# Minibinder designs against molybdenum cofactor biosynthesis protein F

Target, from Enterobacterales: MKRYGATLTTIKPCSGENQRVDYRATSIRLGILFIDFLDPQRANGSITLVCDRQQGNFTAVYGQLPDESQTRLDAFSRVEQGLPLTAVNAEFRFGRLDNSDAPLPQFTDELIGMRNMYTYSPTERYEHIYLNNNFYAWQCLDGVEKGLADVDRCHYVKVAEKLYLFVWREKIIPTLGVVMIDLQEMRTDGKILGYQGSDFSSLSNFAVGRSRADPQHHALS

Starting binder: MLVWFNARVRGNRVYQGYIYQLGENSYAFTGVEWKIVGDKIKLVSKSPEIKVKTLEEAKKLIKEYLS

Structure prediction before any mutation:
Amino acid sequence: MKRYGATLTTIKPCSGENQRVDYRATSIRLGILFIDFLDPQRANGSITLVCDRQQGNFTAVYGQLPDESQTRLDAFSRVEQGLPLTAVNAEFRFGRLDNSDAPLPQFTDELIGMRNMYTYSPTERYEHIYLNNNFYAWQCLDGVEKGLADVDRCHYVKVAEKLYLFVWREKIIPTLGVVMIDLQEMRTDGKILGYQGSDFSSLSNFAVGRSRADPQHHALS
Amino acid sequence: MLVWFNARVRGNRVYQGYIYQLGENSYAFTGVEWKIVGDKIKLVSKSPEIKVKTLEEAKKLIKEYLS
Repeated sequence: MKRYGATLTTIKPCSGENQRVDYRATSIRLGILFIDFLDPQRANGSITLVCDRQQGNFTAVYGQLPDESQTRLDAFSRVEQGLPLTAVNAEFRFGRLDNSDAPLPQFTDELIGMRNMYTYSPTERYEHIYLNNNFYAWQCLDGVEKGLADVDRCHYVKVAEKLYLFVWREKIIPTLGVVMIDLQEMRTDGKILGYQGSDFSSLSNFAVGRSRADPQHHALS
Repeated sequence: MLVWFNARVRGNRVYQGYIYQLGENSYAFTGVEWKIVGDKIKLVSKSPEIKVKTLEEAKKLIKEYLS
């Protein structure tokens, strides 16, 4: 069960002041922390930190959902106007932990061409096909979205050997996913940020992952 | 209101279908073709909007468009 309710000093204070936030922290591998919280300084935003204490580096993801007016412009109209395919934003920063000279994390193409199945629950299954550095396809195989499929903007960071941070930004229903994928242990750990139903006044920032893998399709959850 | 969507990838082309509910017995289908060029996506075409009376009819249009 994931933990909540601890106080965290921000890693990158905007004004040089420490800020107190409620956060969730988990560890998919020993010495690697996944820390997530709603951003106190940006509306509809979240900050995810992946701290690798063994290598001495980190990845930060600054996510932000679009407001209501930005979500009324469909993906076709956005591309016609020279805007990104999705109004969901994600910014990345790579760094070193105190006094480390470790290599920085970096984007990777190691997942491209893979076809992975993710089991989120006994009744929820999704398939991903990683197309290129910027896009992946997904399909709901079982669950409440069964029969839906899409192609969305995404990002891949290599955290460690066979351990990746996968970030996706959905264009139809504004959604930010930030999920660690462990291809050695065949499990996931992460979060999804979205809106509650159609009400843009309420955020939903919930944990996902941690099921046994199906070896036939790089199955994860 | 958007009620259904689906997509299909063929090489560097992405085909997407959207179904909007316009009223109790009114649905609209629109199809879009995208092209992936390197790390970018470009619009190739957009189909005319097609109106039908049921969601099932609209789903047949999306299936045909993606076939």

All structures and binding outcomes here are predictions from modeled interfaces, not measurements.

## Design 1: A7G

Binder A7, in strand 1, rests against target D150. In silico, A7G should lower affinity, and no reliable pose emerges. Glycine probably costs both the methyl contact and some strand rigidity. The starting binder remains the running best.

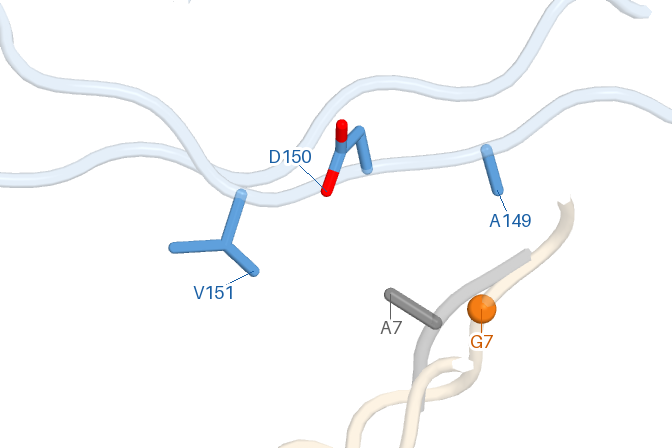
A7G beside target A149, D150 and V151, with the old side chain gray, the new one orange and target residues blue. Dashes in these pictures mark polar contacts in a single prediction; the description keeps to bonds found in a majority of the models.

## Design 2: L2Q/F5L/V14Y/L43Y

Binder L2 touches target I172, and F5 lies against target W138, L148, A149, D150 and I172. Binder V14 meets target V151, while L43 meets target F76 and E80. Together these edits are expected to lower affinity sharply and are dropped. With no dependable pose, the loss cannot be traced to any one contact.

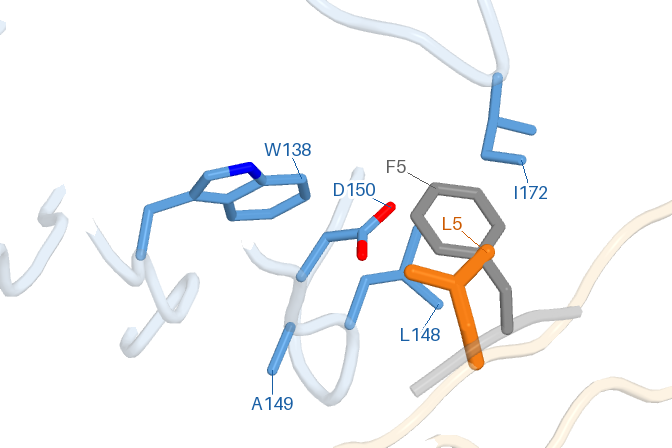
F5L with target W138, L148, A149, D150 and I172.

## Design 3: N6Y/A7K

Binder N6 hydrogen-bonds to the backbone of target G147, and A7 touches target D150. The N6Y/A7K variant shows much poorer predicted binding and is discarded. Its placement is uncertain, but two large side chains may crowd a strand that runs close to the target.

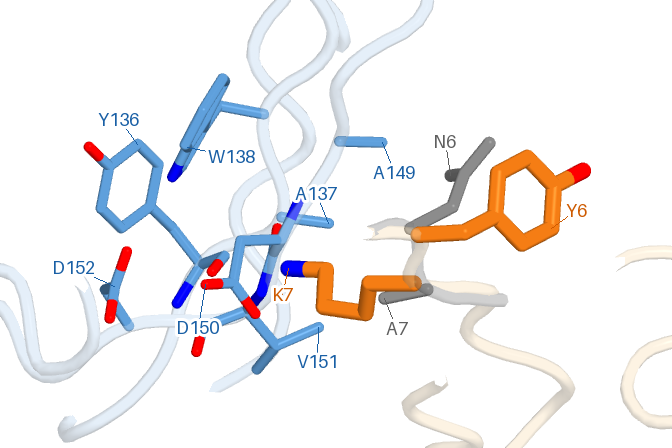
N6Y/A7K laid onto the earlier pose, near target A149, D150 and V151.

## Design 4: N6E/K40E

Binder N6 bonds to the backbone of target G147, while K40, in strand 4, grazes target F135. In silico, N6E/K40E should raise affinity, making it the running best. E6 only brushes target G147 and A149, E40 still grazes target F135, and binder F5 gains target I173. These small shifts do not clearly explain the gain.

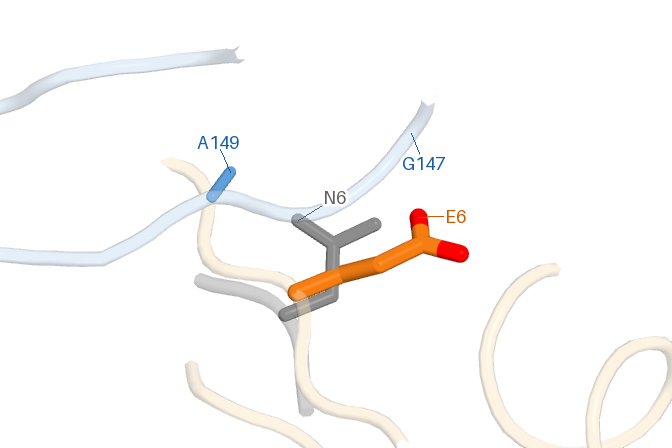
N6E with target G147 and A149.

## Design 5: L2I/F5L

Binder L2 touches target I172. F5 spans target W138, L148, A149, D150, I172 and I173, and pairs with the A149 backbone. L2I/F5L in the binder is expected to lower affinity greatly and is not kept. I2 retains its contact and L5 the backbone bond, but L5 loses target L148, I172 and I173. Binder W34 also trades target A75 for K171. Losing the ring's reach is the likelier cause, though neither edit is tested alone.

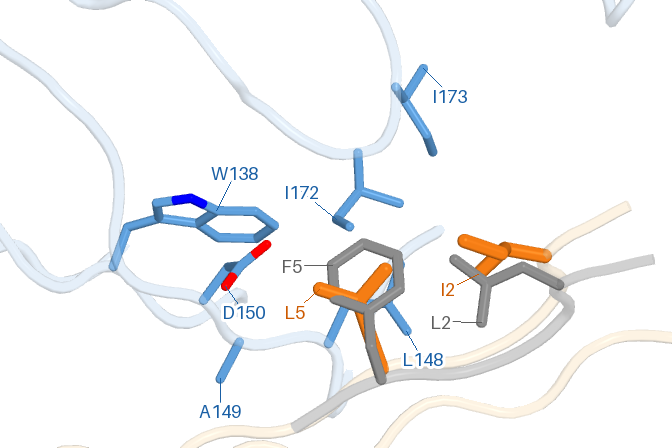
L2I/F5L with target W138, L148, I172 and I173.

## Design 6: W34F

Binder W34, in strand 3, covers target A75, F76, V79 and L85. The W34F variant shows better predicted binding and becomes the running best. F34 keeps only target F76 and V79. The smaller ring may sit more comfortably against this hydrophobic helix face despite touching less of it.

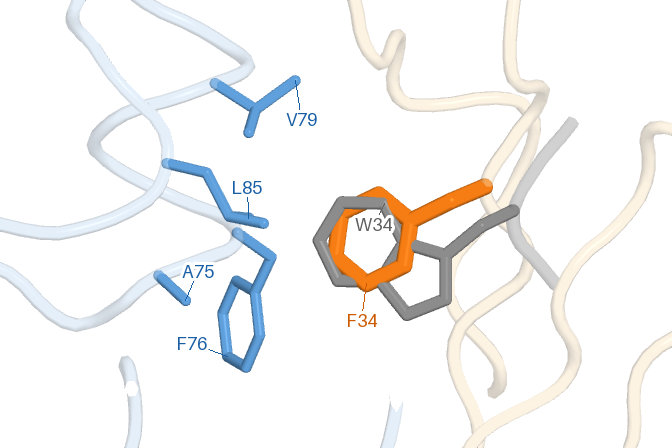
W34F with target A75, F76, V79 and L85.

## Design 7: W4I/A7M/Q16D/S67E

Binder W4 lies on target G147 and L148, A7 touches target D150, and Q16 hydrogen-bonds to target D150 and K171. Binder S67 has no stable contact. In silico, this set should lower affinity steeply, so it is dropped. No trustworthy pose results. Methionine may be too large at position 7, and aspartate may face D150's negative charge without reaching K171.

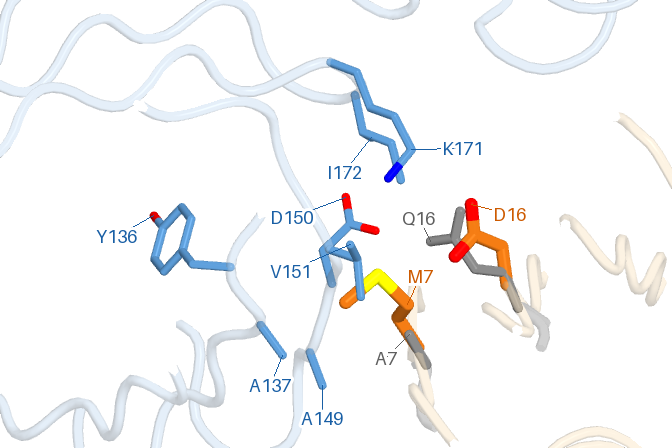
A7M/Q16D laid onto the earlier pose, near target D150 and K171.

## Design 8: V9F/V14K/F34W/L43G

Binder V9 touches target L131, V14 target V151, F34 target F76 and V79, and L43 target E80. These edits are expected to lower affinity greatly and are discarded. The modeled binder relocates, with F9 on target Q196 and F206 and W34 on target V144 and E145. Reshaping so many nonpolar contacts probably spoils the original fit.

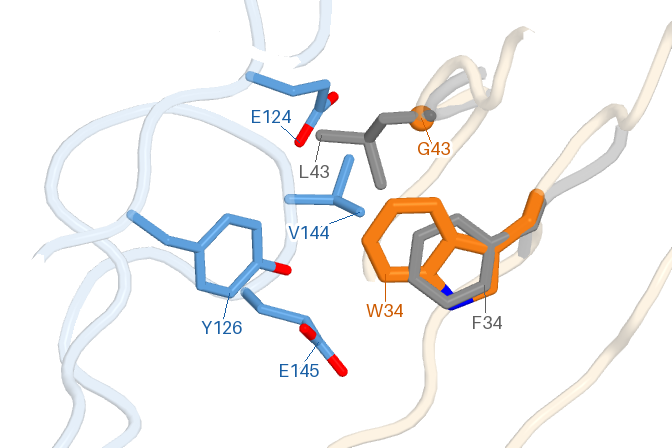
F34W/L43G near target E124, V144 and E145, with the old binder laid onto the new pose.

## Design 9: F5L/I36Y/G38A/D39V

Binder F5 occupies the target patch around L148 and I172, and I36 touches target F135. In the binder loop, G38 makes backbone hydrogen bonds to target N132 and N134, and D39 touches N134. The variant shows far poorer predicted binding, without a settled pose, and is dropped. F5L again accompanies a loss, and the loop may also need glycine's flexibility.

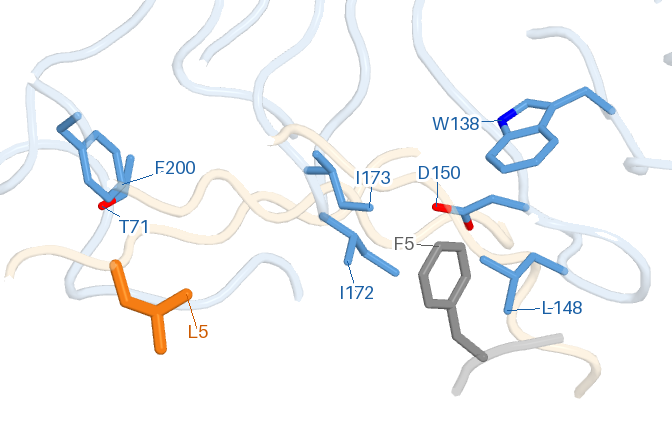
F5L laid onto the earlier pose, near target W138, L148, I172 and I173.

## Design 10: Q16E/G31A/K63R

Binder Q16, in strand 2, hydrogen-bonds to target D150 and K171, while G31 and K63 make no lasting contact. In silico, Q16E/G31A/K63R should raise affinity, and it becomes the running best. E16 forms a salt bridge with target K171, which may outweigh repulsion from nearby D150. A31 and R63 stay off the target but could help the fold.

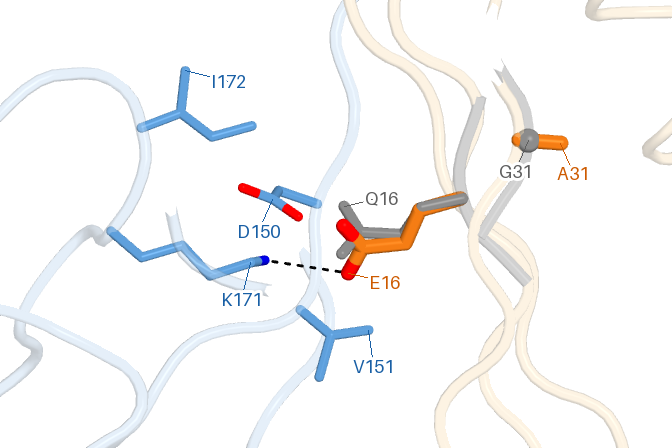
Q16E/G31A with target D150 and K171.

## Design 11: L2Q/E6H/Y18F/Y20W

Binder L2 and Y18 touch target I172, E6 brushes target G147 and A149, and Y20 has no regular partner. These edits are expected to leave affinity about intact, so the running best stands. Q2 loses its contact and W20 finds none. H6 bonds to the target G147 backbone and touches A149, F18 adds target F76, and binder V3 reaches target I173. Gains and losses may cancel.

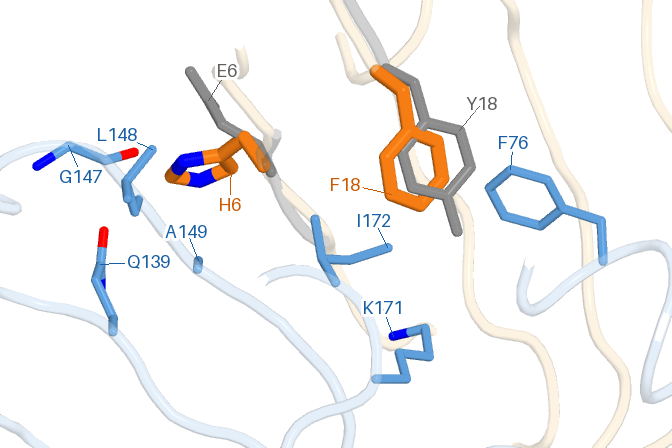
E6H/Y18F with target F76, G147, A149 and I172.

## Design 12: E6N/V9L/S26D/D39P

Binder E6 brushes target G147 and A149, V9 touches target L131, and the D39 backbone bonds to target N134. Binder S26 makes no stable contact. The variant shows better predicted binding and is the new running best.

The restored N6 bonds to the backbone at target G147 and A149 and touches L148. L9 spans target L131 and V151, and binder Y20 gains a hydrogen bond to target D74. These additions plausibly outweigh the contacts lost by binder L2 and W4 and the bond lost with P39.

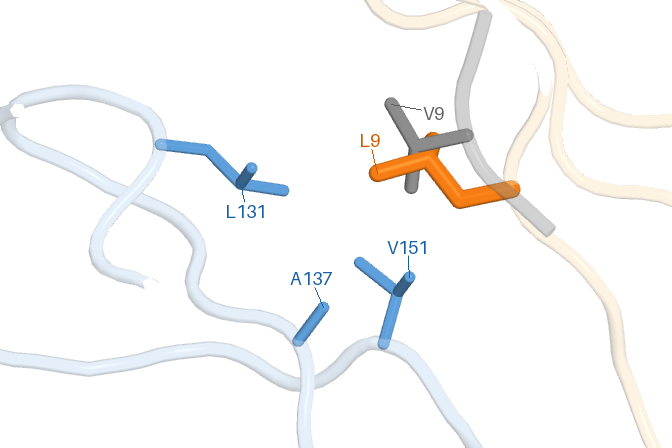
V9L with target L131, A137 and V151.

## Design 13: R8N/E16L/Y18N/E40Y

Binder R8 bonds to the target G147 backbone, and E16 pairs with target K171. Binder Y18 touches target F76 and I172, while E40 grazes target F135. In silico, this combination should lower affinity sharply, and it is dropped. The pose is unresolved, but leucine cannot form the salt bridge and asparagine is unlikely to replace the ring's packing.

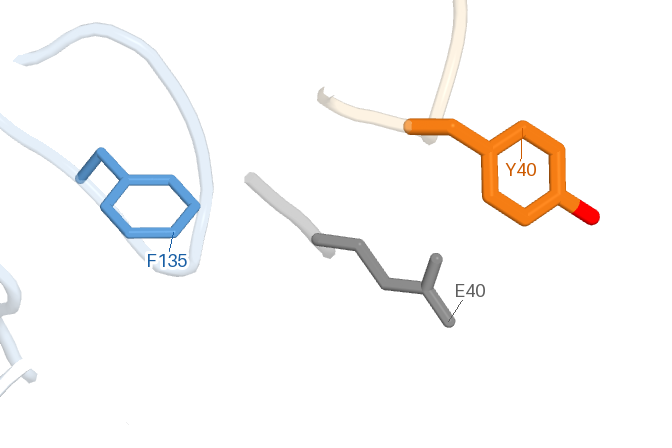
E40Y laid onto the earlier pose, beside target F135.

## Design 14: N6I/E16L/E40K/I41T

Binder N6 bonds to target G147 and A149, E16 pairs with target K171, E40 grazes target F135, and I41 sits on target L85 and F135. These edits are expected to lower affinity greatly and are not kept. No convincing pose forms. Likely costs are the lost polar bonds at positions 6 and 16 and a smaller, polar residue on a hydrophobic patch at 41.

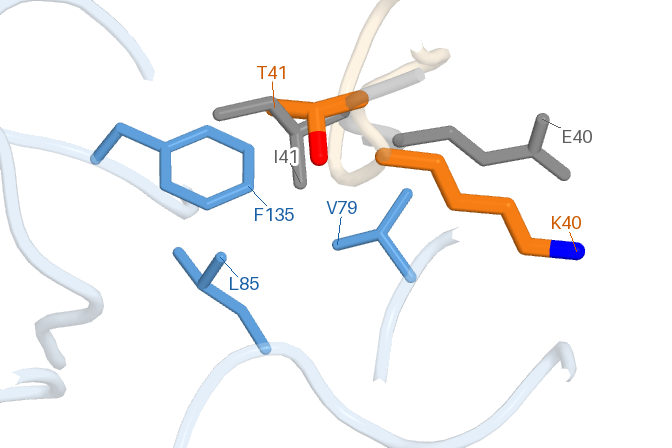
E40K/I41T laid onto the earlier pose, near target V79, L85 and F135.

## Design 15: N6T/E16L/F34Y/E40F

Binder N6 bonds to target G147 and A149, and E16 pairs with target K171. Binder F34 covers target F76 and V79, and E40 skims target F135. The variant shows poorer predicted binding and is discarded. The binder docks elsewhere, with L16 on target L49 and F58 and Y34 on target F37 and P40. Giving up polar anchors may leave the original site less distinctive.

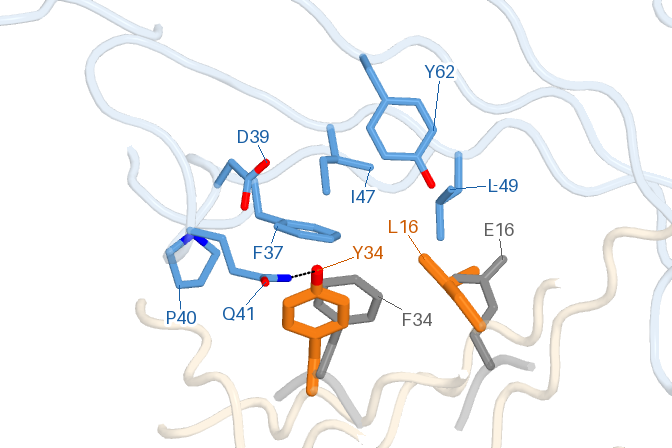
E16L/F34Y near target F37, P40 and L49, with the old binder laid onto the new pose.

## Design 16: W4Y/F5H/T30V/E49P

Binder F5 touches target L148, D150, I172 and I173, while W4, T30 and E49 have no consistent contact. In silico, these edits should raise affinity, giving a new running best. Y4 takes up target L148, and H5 keeps target D150 and I172, though binder I36 loosens from target F135. Unlike leucine, histidine retains a flat ring, and its polarity may suit D150. V30 and P49 remain off the target but might stabilize the fold.

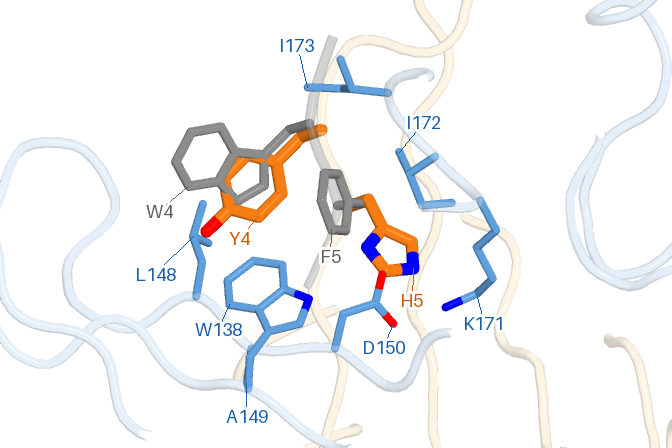
W4Y/F5H with target L148, D150 and I172.

## Design 17: R8Q/Y20F/F34R/I36L

Binder R8 bonds to the target G147 backbone, Y20 bonds to target D74, and F34 covers target F76 and V79. Binder I36 lightly touches target L131, N132, F135 and V151. These edits are expected to lower affinity steeply and are dropped. No credible pose appears. Arginine probably suits the hydrophobic helix face poorly, and F20 lacks the hydroxyl for D74.

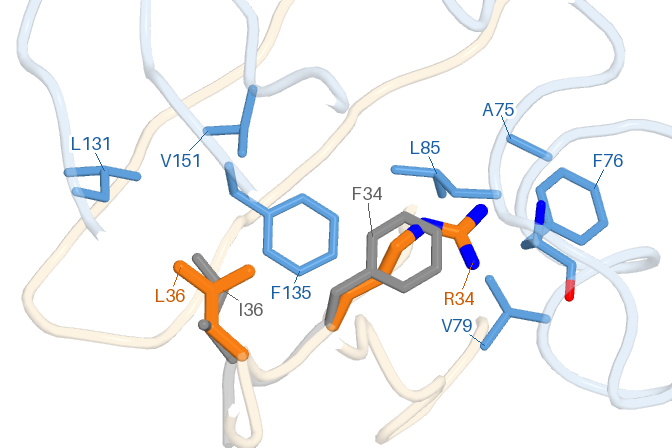
F34R/I36L laid onto the earlier pose, near target F76, V79 and F135.

## Design 18: L2Y/N6V/Y20R

Binder L2 grazes target I172, N6 bonds to target G147 and A149, and Y20 bonds to target D74. The L2Y/N6V/Y20R variant shows far poorer predicted binding and is not kept. Y2 sits on target I172 and binder H5 gains a bond to target D150, but V6 and R20 lose their hydrogen bonds. Binder R8 also releases target G147, and L9 leaves target V151. The weakened polar network is a plausible cause.

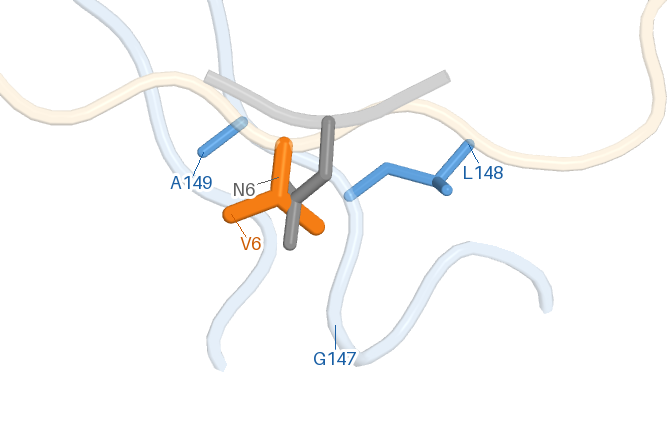
N6V with target G147, L148 and A149.

## Overall best

Design 16 is the overall best, with a confidently modeled interface and far better predicted binding than the start.

Final binder: MLVYHNARLRGNRVYEGYIYQLGENDYAFVAVEFKIVGPEIKLVSKSPPIKVKTLEEAKKLIREYLS

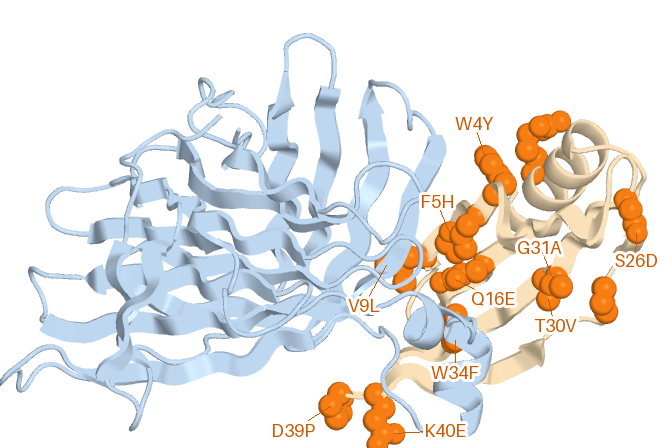
The final complex, with the target pale blue, the binder pale orange and side chains that differ from the start as orange spheres.

## What the target wants

The predictions favor a binder strand lying along target G147 to V151. It carries a ring at position 5 against target D150 and I172, asparagine at 6 for backbone hydrogen bonds, and a small alanine at 7. Glutamate and histidine are also tolerated at 6. Binder Y4 and R8 support this strand, and L9 spans target L131 and V151.

Nonpolar packing is favored around it: binder F34 on target F76 and V79, Y18 on target F76 and I172, and I41 on target L85 and F135. Binder E16 and Y20 supply polar anchors to target K171 and D74.

The predictions disfavor glycine at 7 and prefer phenylalanine to tryptophan at 34. Other warnings are less certain because they come from combined edits: leucine at 5 or 16, β-branched residues or tyrosine at 6, long side chains at 7, and arginine at 34.